# Antibody substitutions against an AraC-type arabinose-binding/dimerisation domain

The surface this antibody Fv covered comprised a lysine-bearing loop near the target's N-terminus, a proline-rich stretch, and an acidic strand and turn. All structures and binding outcomes here were computed, not measured.

Target: MPRLIASPTVVQAAGNKPKRIEEFVGRVNTQTEGVSVARMKSPPGWIEPGQRPDFEEITVVLQGTVRVHHEAGVLEVPAGQAVITAPGEWVKYETPDGAEYIAICLPAFSPDTVHRDETP

Starting design: VH: EVQLVESGGGVVQPGGSLRLSCVASGFTISGYIMNWVRQAPGKGLEWVAFVTTSHGIAYYAESVRGRFTISRDDSKNTVFLQMDSLRPEDTAIYYCAKDSYRGGNYDSYDYFDHWGQGTLVTVSS VL: QSALTQPASVSGSPGQSITISCTGTTSDIELYNFVSWYQQHPGKAPKAIIFDVSKRPSGISNRFSGSKFGNTASLTISGLQAEDEADYYCAAAEVWGGLLFGGGTKVTVL

Backbone model:
Amino acid sequence: MPRLIASPTVVQAAGNKPKRIEEFVGRVNTQTEGVSVARMKSPPGWIEPGQRPDFEEITVVLQGTVRVHHEAGVLEVPAGQAVITAPGEWVKYETPDGAEYIAICLPAFSPDTVHRDETP
Amino acid sequence: EVQLVESGGGVVQPGGSLRLSCVASGFTISGYIMNWVRQAPGKGLEWVAFVTTSHGIAYYAESVRGRFTISRDDSKNTVFLQMDSLRPEDTAIYYCAKDSYRGGNYDSYDYFDHWGQGTLVTVSS
Amino acid sequence: QSALTQPASVSGSPGQSITISCTGTTSDIELYNFVSWYQQHPGKAPKAIIFDVSKRPSGISNRFSGSKFGNTASLTISGLQAEDEADYYCAAAEVWGGLLFGGGTKVTVL
Repeated sequence: MPRLIASPTVVQAAGNKPKRIEEFVGRVNTQTEGVSVARMKSPPGWIEPGQRPDFEEITVVLQGTVRVHHEAGVLEVPAGQAVITAPGEWVKYETPDGAEYIAICLPAFSPDTVHRDETP
Repeated sequence: EVQLVESGGGVVQPGGSLRLSCVASGFTISGYIMNWVRQAPGKGLEWVAFVTTSHGIAYYAESVRGRFTISRDDSKNTVFLQMDSLRPEDTAIYYCAKDSYRGGNYDSYDYFDHWGQGTLVTVSS
Repeated sequence: QSALTQPASVSGSPGQSITISCTGTTSDIELYNFVSWYQQHPGKAPKAIIFDVSKRPSGISNRFSGSKFGNTASLTISGLQAEDEADYYCAAAEVWGGLLFGGGTKVTVL
């Protein structure tokens, strides 16, 4: 039987500016471990620490642009495009002009598996 | 030394226009979000507008939307505020302020780390 | 969203501690750690004294400290000195609108 997710849970975001994270499926809202699905509303000038997650992440950009730093350079992901990052890959996300996007993590996002760089 | 110097303030009648400038020195504004904040006489601070770094996207407070235009010229290290259809409630000292965010650098923080000394705009008949 | 709420004035004697409150909504204060505080002496530009709720920019005395509980952020000035007499503004980051400022608090040193 299909299961309605009536509302997301708003969860705390990392980074330098308020970013709204609405988790529809994942460890918090649905106690799901295999995948998480969240809608991100990220302000202009948002950036978070680099990370080397244990999970795969798929980012689908709905509005604005997500900038992805990686060991070989920088990737700009505009609205209508998406990016896949592999487990163990170092990445650092920012949204210089702001963005709205969907983040999907496999397995589900966890603070214990994201492995963010230490902050000063 | 980081400095922001505003100019272009003055006295105008309601319905008039002014163009403010903010010239930066000690850093290049490319890579930073730049802001205007105003303070009416004897009143508190009110954020007015900012312009982003990458595509120069402008954001405005509702009180000025449609009347003010923020812009930047990174080659002149300068931010502008074009103020049209001025009203008496726009009377204020206008400050230019630098966001701490620098593209690519996570140790950026979310506050205005440098401010100019302001330029006075007076709108009176 | 209206301005953050601060008391209009707070006073204290030299050497005492004072606290300035800054109350907002869940989305202004409680959910996020992006509260900053600005000191403004008469006729001068504002100067950042606290960011990220409790961190101090370089050169700011450790007599200034910040905290939050629920929807209220607080600035505490310990060891109050005459030069602390100024206006103090809290600000919270907004997701599409820059900083939302409080109405300001005038600190008087008796």

Numbering runs sequentially along each chain. HC and LC mark the antibody's heavy and light chains, and the reference is the best design so far.

## Trial 1: LC N33D

The predicted effect of LC N33D on binding was neutral. Neither side chain made steady target contact, so the added charge apparently had no partner.

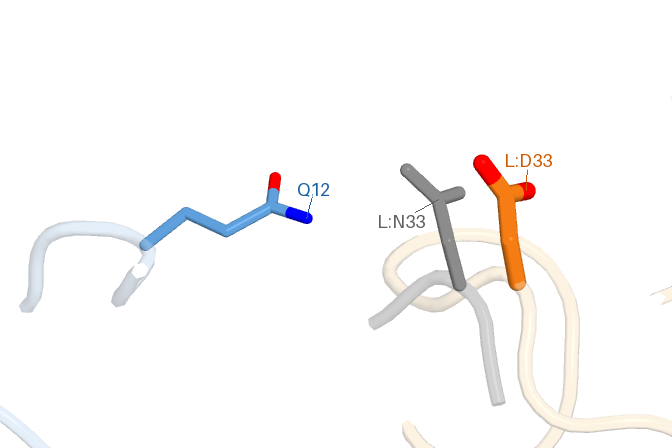
LC N33D near target Gln12, with the old side chain gray, the new one orange and target residues blue. Only one of the repeated predictions is pictured each time, with dashes for its possible hydrogen bonds; the description keeps to bonds found in a majority of the models.

## Trial 2: HC T52F with LC Y32I, F34Y and A93K

For predicted binding, this combination was very harmful. Originally, HC Thr52 hydrogen-bonded to target Asp97, and all three LC residues rested against target Pro18. The variant could not be placed reliably, leaving the cause unresolved.

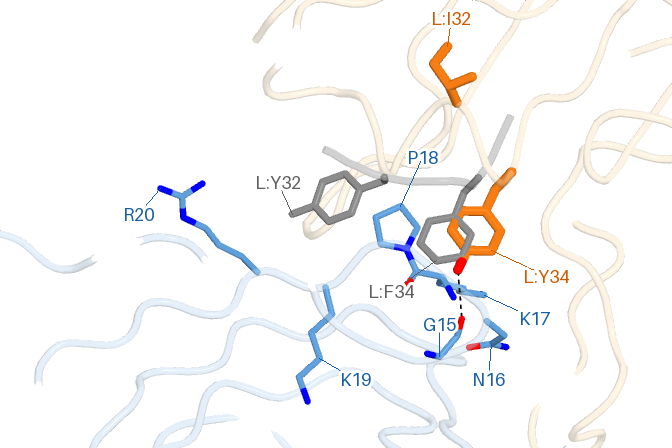
LC F34Y and Y32I with target residues Gly15 through Arg20.

## Trial 3: HC T53S

If tested, HC T53S would be expected to come out level with the reference. Threonine only grazed target Pro96 and Asp97, and serine made no lasting contact, suggesting a dispensable methyl group.

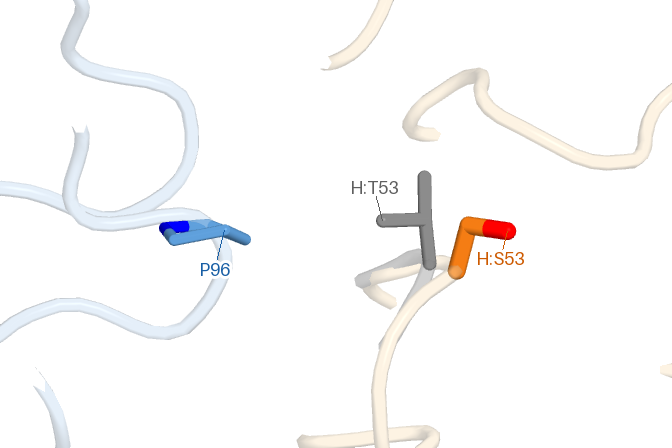
HC T53S near target Pro96.

## Trial 4: HC Y101H with LC Y32I, F34Y and A93F

Introduced together, these substitutions improved predicted affinity and became the reference. LC Phe93 offered target Pro18 an aromatic ring, a good partner for proline, while LC Ile32 and Tyr34 lost that contact. HC His101 kept target Ile47 but lacked tyrosine's hydrogen bond to target Glu94. Meanwhile, HC Tyr109 settled against target Asn16 and Lys17, and HC Asp110 gained a backbone hydrogen bond with that asparagine.

No single substitution could take credit. Still, Y32I and F34Y were tolerated here, casting suspicion on T52F or A93K in trial 2.

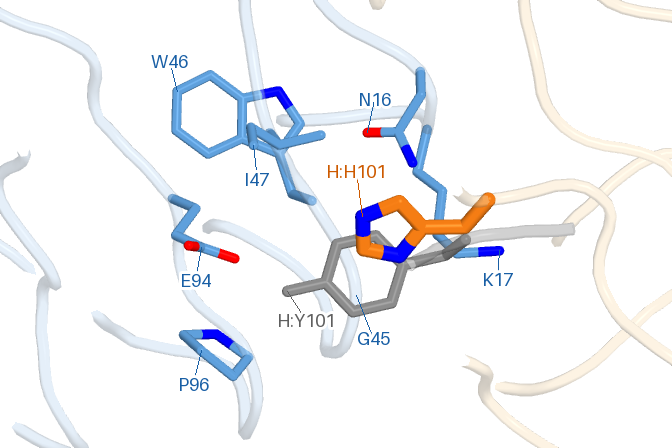
HC Y101H with target Gly45, Ile47, Glu94 and nearby residues.

## Trial 5: HC S54G and Y109H

This variant was predicted to bind more loosely than the reference. HC Gly54 traded packing on target Pro96 for a backbone hydrogen bond to target Asp97. HC His109 lost tyrosine's packing along target Asn16, Lys17 and Pro18, plausibly the larger cost.

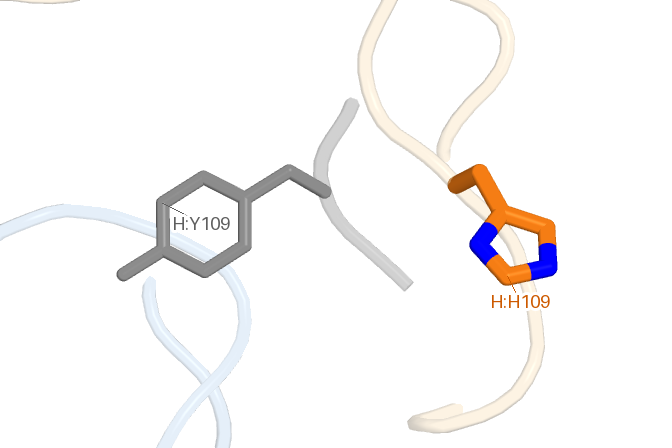
HC Y109H, with the old binder laid onto the new pose.

## Trial 6: HC S108G

In the HC S108G variant, modelled recognition of the target improved, making it the reference. Both residues merely brushed target Asn16. However, HC His101 gained a hydrogen bond to target Gly45's backbone, and HC Tyr106 regained target Thr119, a contact lost in trial 4. Glycine's backbone freedom may have helped CDR-H3 settle.

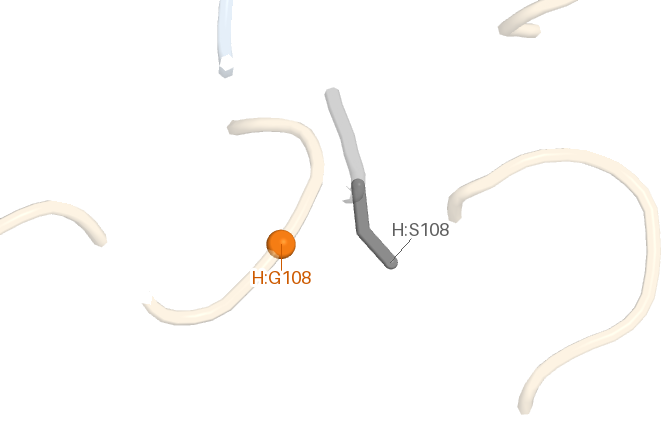
Close-up of HC S108G.

## Trial 7: LC Y34Q and F93H

The predicted effect of this pair was negative. LC position 34 stayed peripheral, and LC His93 kept target Pro18 while adding a hydrogen bond to target Lys17. Yet HC His101 lost its hold on target Gly45. The new polar contact apparently could not compensate for that loss or for less hydrophobic packing.

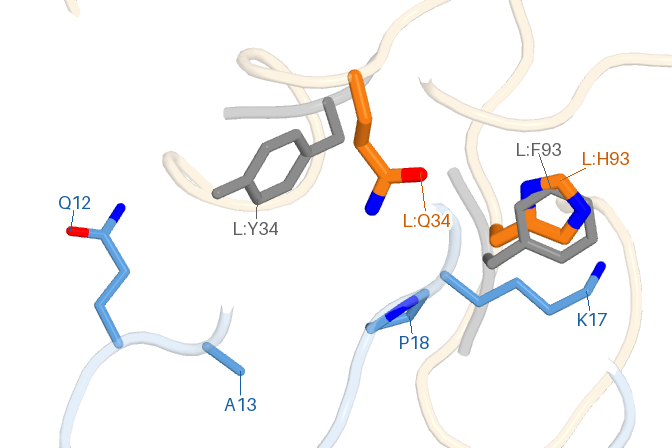
LC F93H and Y34Q with target Gln12, Ala13, Lys17 and Pro18.

## Trial 8: HC H101Y and N105R

For predicted binding, these substitutions were beneficial, and both were kept. The restored HC Tyr101 still lay against target Gly45 and Ile47, but hydrogen-bonded to target Glu94 instead of the glycine's backbone. HC Arg105, like asparagine, only skimmed target Ile47 and Lys92. The tyrosine hydroxyl reaching a carboxylate seemed the likelier explanation, though it was not isolated.

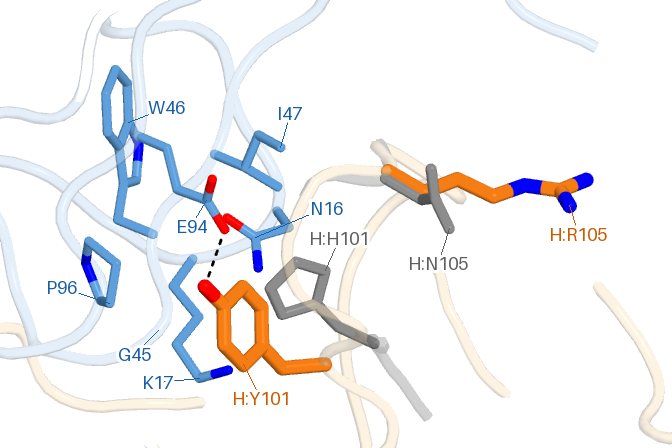
HC H101Y and N105R with target Gly45, Ile47, Glu94 and nearby residues.

## Trial 9: HC F50L and G103L

This variant was expected to come out ahead and became the reference. HC Leu50 preserved phenylalanine's contact with target Pro44. Where glycine had scarcely reached target Glu94, HC Leu103 packed against target Pro96, plausibly burying more nonpolar surface. Nearby, HC Ile33 picked up target Pro44 as HC Thr52 released it, so the gain may have been shared.

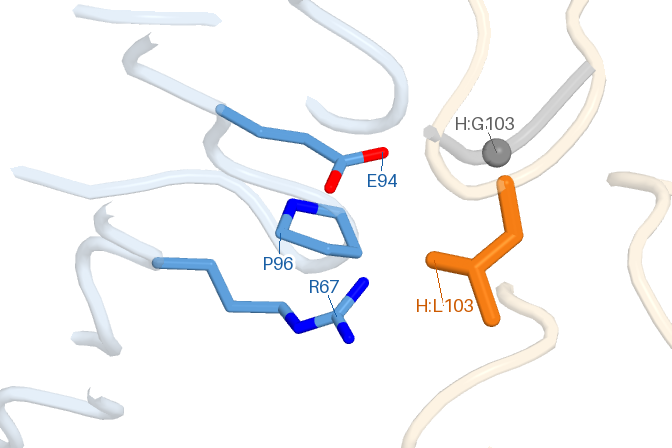
HC G103L with target Arg67, Glu94 and Pro96.

## Trial 10: HC Y59F and LC Y34H

Introduced together, these substitutions conserved predicted affinity, and the reference stayed. HC Phe59 kept target Pro44 but lost the hydrogen bond to target Asp97's backbone. LC Tyr34 had by then settled along target Asn16, Lys17 and Pro18, contacts that histidine lacked. These losses did not explain the neutral result.

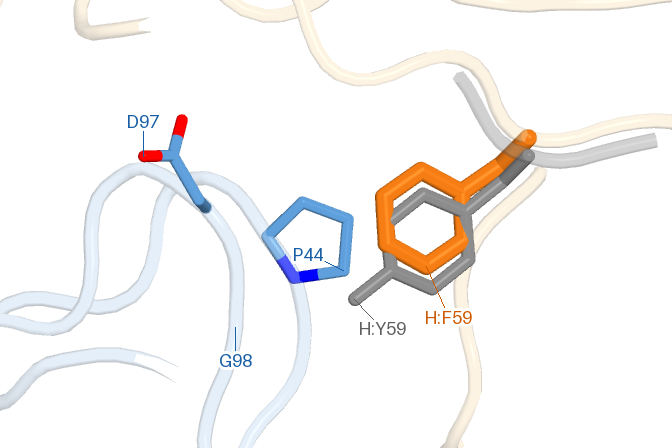
HC Y59F with target Pro44, Asp97 and Gly98.

## Trial 11: LC E30S and E94F

This variant's computed binding was on par with the reference. LC Ser30 lost a faint contact with target Gln12, while LC Phe94, like glutamate, only grazed target Pro18 and Pro43. A hydrophobic ring apparently added little at the rim.

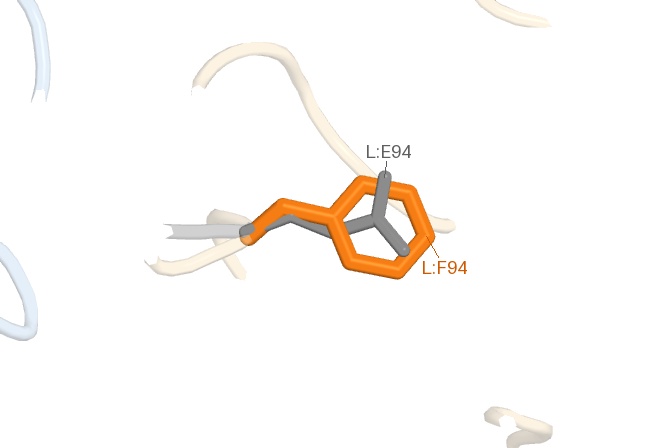
Close-up of LC E94F.

## Trial 12: HC Y106K and G108E

In this variant, modelled recognition was poorer than in the reference. HC Tyr106 had spanned target Gly15, Asn16, Ile47, Glu48, Pro49 and Thr119, whereas lysine merely brushed target Lys92. HC Glu108 stayed marginal. HC Asp99's salt bridge to target Lys17 and the backbone hydrogen bonds of HC Gly104 to target Lys92 and HC Asp110 to target Asn16 also vanished, suggesting that CDR-H3 had loosened.

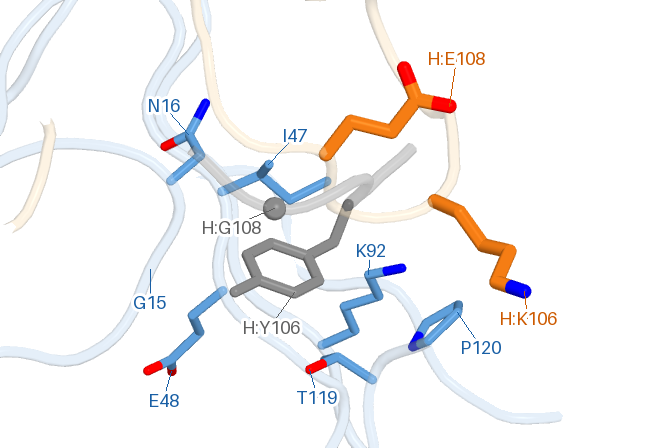
HC Y106K and G108E with target Gly15, Ile47, Lys92 and nearby residues.

## Trial 13: HC Y106R and LC N33S

The predicted effect of these substitutions was negative. HC Arg106 retained much of tyrosine's packing and hydrogen-bonded to target Gly15's backbone, but lost target Asn16 and Thr119. LC Ser33 gave up only a faint contact with target Gln12, so the flexible arginine was probably an imperfect replacement for the ring.

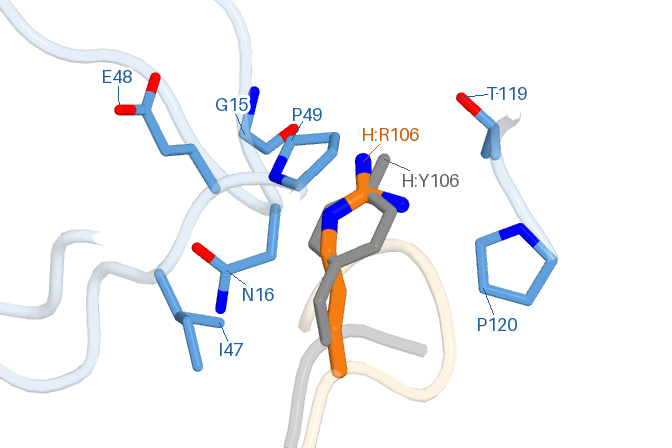
HC Y106R with target Gly15, Ile47, Pro49 and nearby residues.

## Trial 14: HC S54K and G56N

For predicted binding, this pair was inconsequential. HC Lys54 kept target Pro96 and formed a salt bridge with target Glu76, but approached target Arg67, so attraction and repulsion may have cancelled. HC position 56 remained at the fringe of target Asp97.

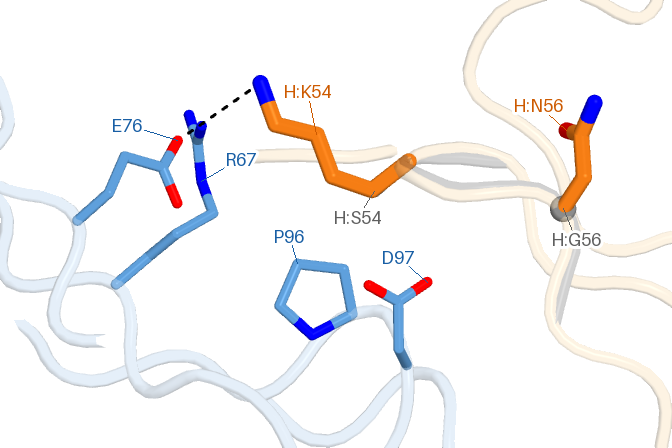
HC S54K and G56N with target Arg67, Glu76, Pro96 and Asp97.

## Trial 15: HC S54K, G56E and Y106V with LC E94N

This variant was expected to fall behind the reference. HC Lys54 met the same mixed charges and lost target Pro96, while HC Glu56 and LC Asn94 stayed peripheral. The short HC Val106 packed only on target Ile47 and Pro49, probably the main loss.

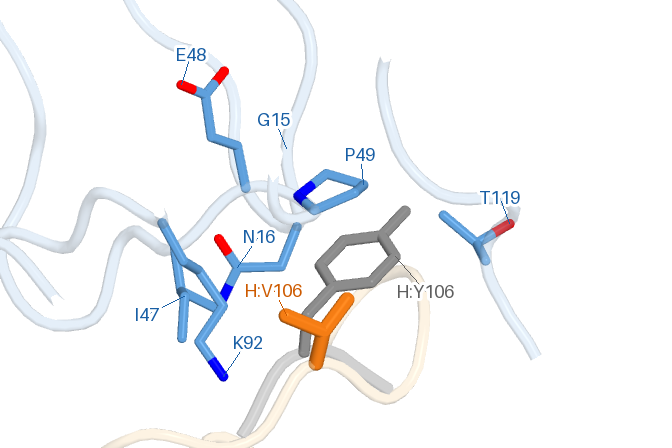
HC Y106V with target Ile47, Pro49 and nearby residues.

## The final design

The best design came from trial 9 and was predicted to bind far better than the start, with a confidently modelled interface. It carried HC F50L, G103L, N105R and S108G, plus LC Y32I, F34Y and A93F.

Final design: VH: EVQLVESGGGVVQPGGSLRLSCVASGFTISGYIMNWVRQAPGKGLEWVALVTTSHGIAYYAESVRGRFTISRDDSKNTVFLQMDSLRPEDTAIYYCAKDSYRLGRYDGYDYFDHWGQGTLVTVSS VL: QSALTQPASVSGSPGQSITISCTGTTSDIELINYVSWYQQHPGKAPKAIIFDVSKRPSGISNRFSGSKFGNTASLTISGLQAEDEADYYCAAFEVWGGLLFGGGTKVTVL

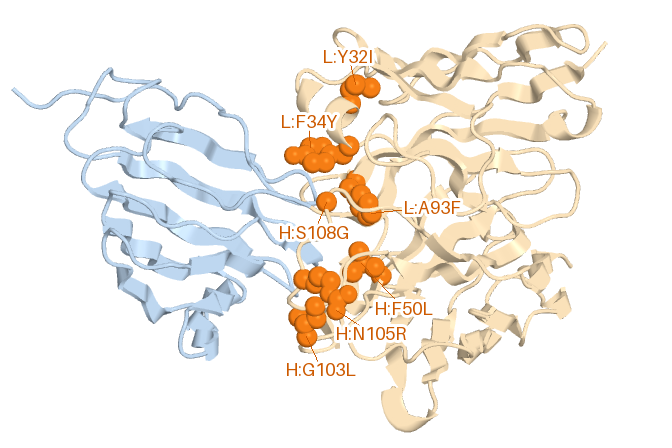
The final complex, with the target pale blue, the binder pale orange and changed side chains as orange spheres.

## What this target wants

The predictions favored nonpolar packing on the target's prolines: LC Phe93 on Pro18, HC Leu50 and Ile33 on Pro44, and HC Leu103 on Pro96. They also favored HC tyrosines at 101, reaching target Glu94, at 106, bridging target loops, and at 109, beside target Asn16, with a flexible glycine at 108.

Polar anchors persisted in the best model: HC Asp99 and Asp110 paired with target Lys17, HC Thr52 and His55 bonded to target Asp97, and HC Gly104's backbone met target Lys92 and Glu94.

The predictions argued against replacing HC Tyr106 or Tyr109, or placing polar residues at LC 93, although those changes always came with others. Rim substitutions at LC 30, 33 and 94 or HC 53 and 56 offered no predicted gain.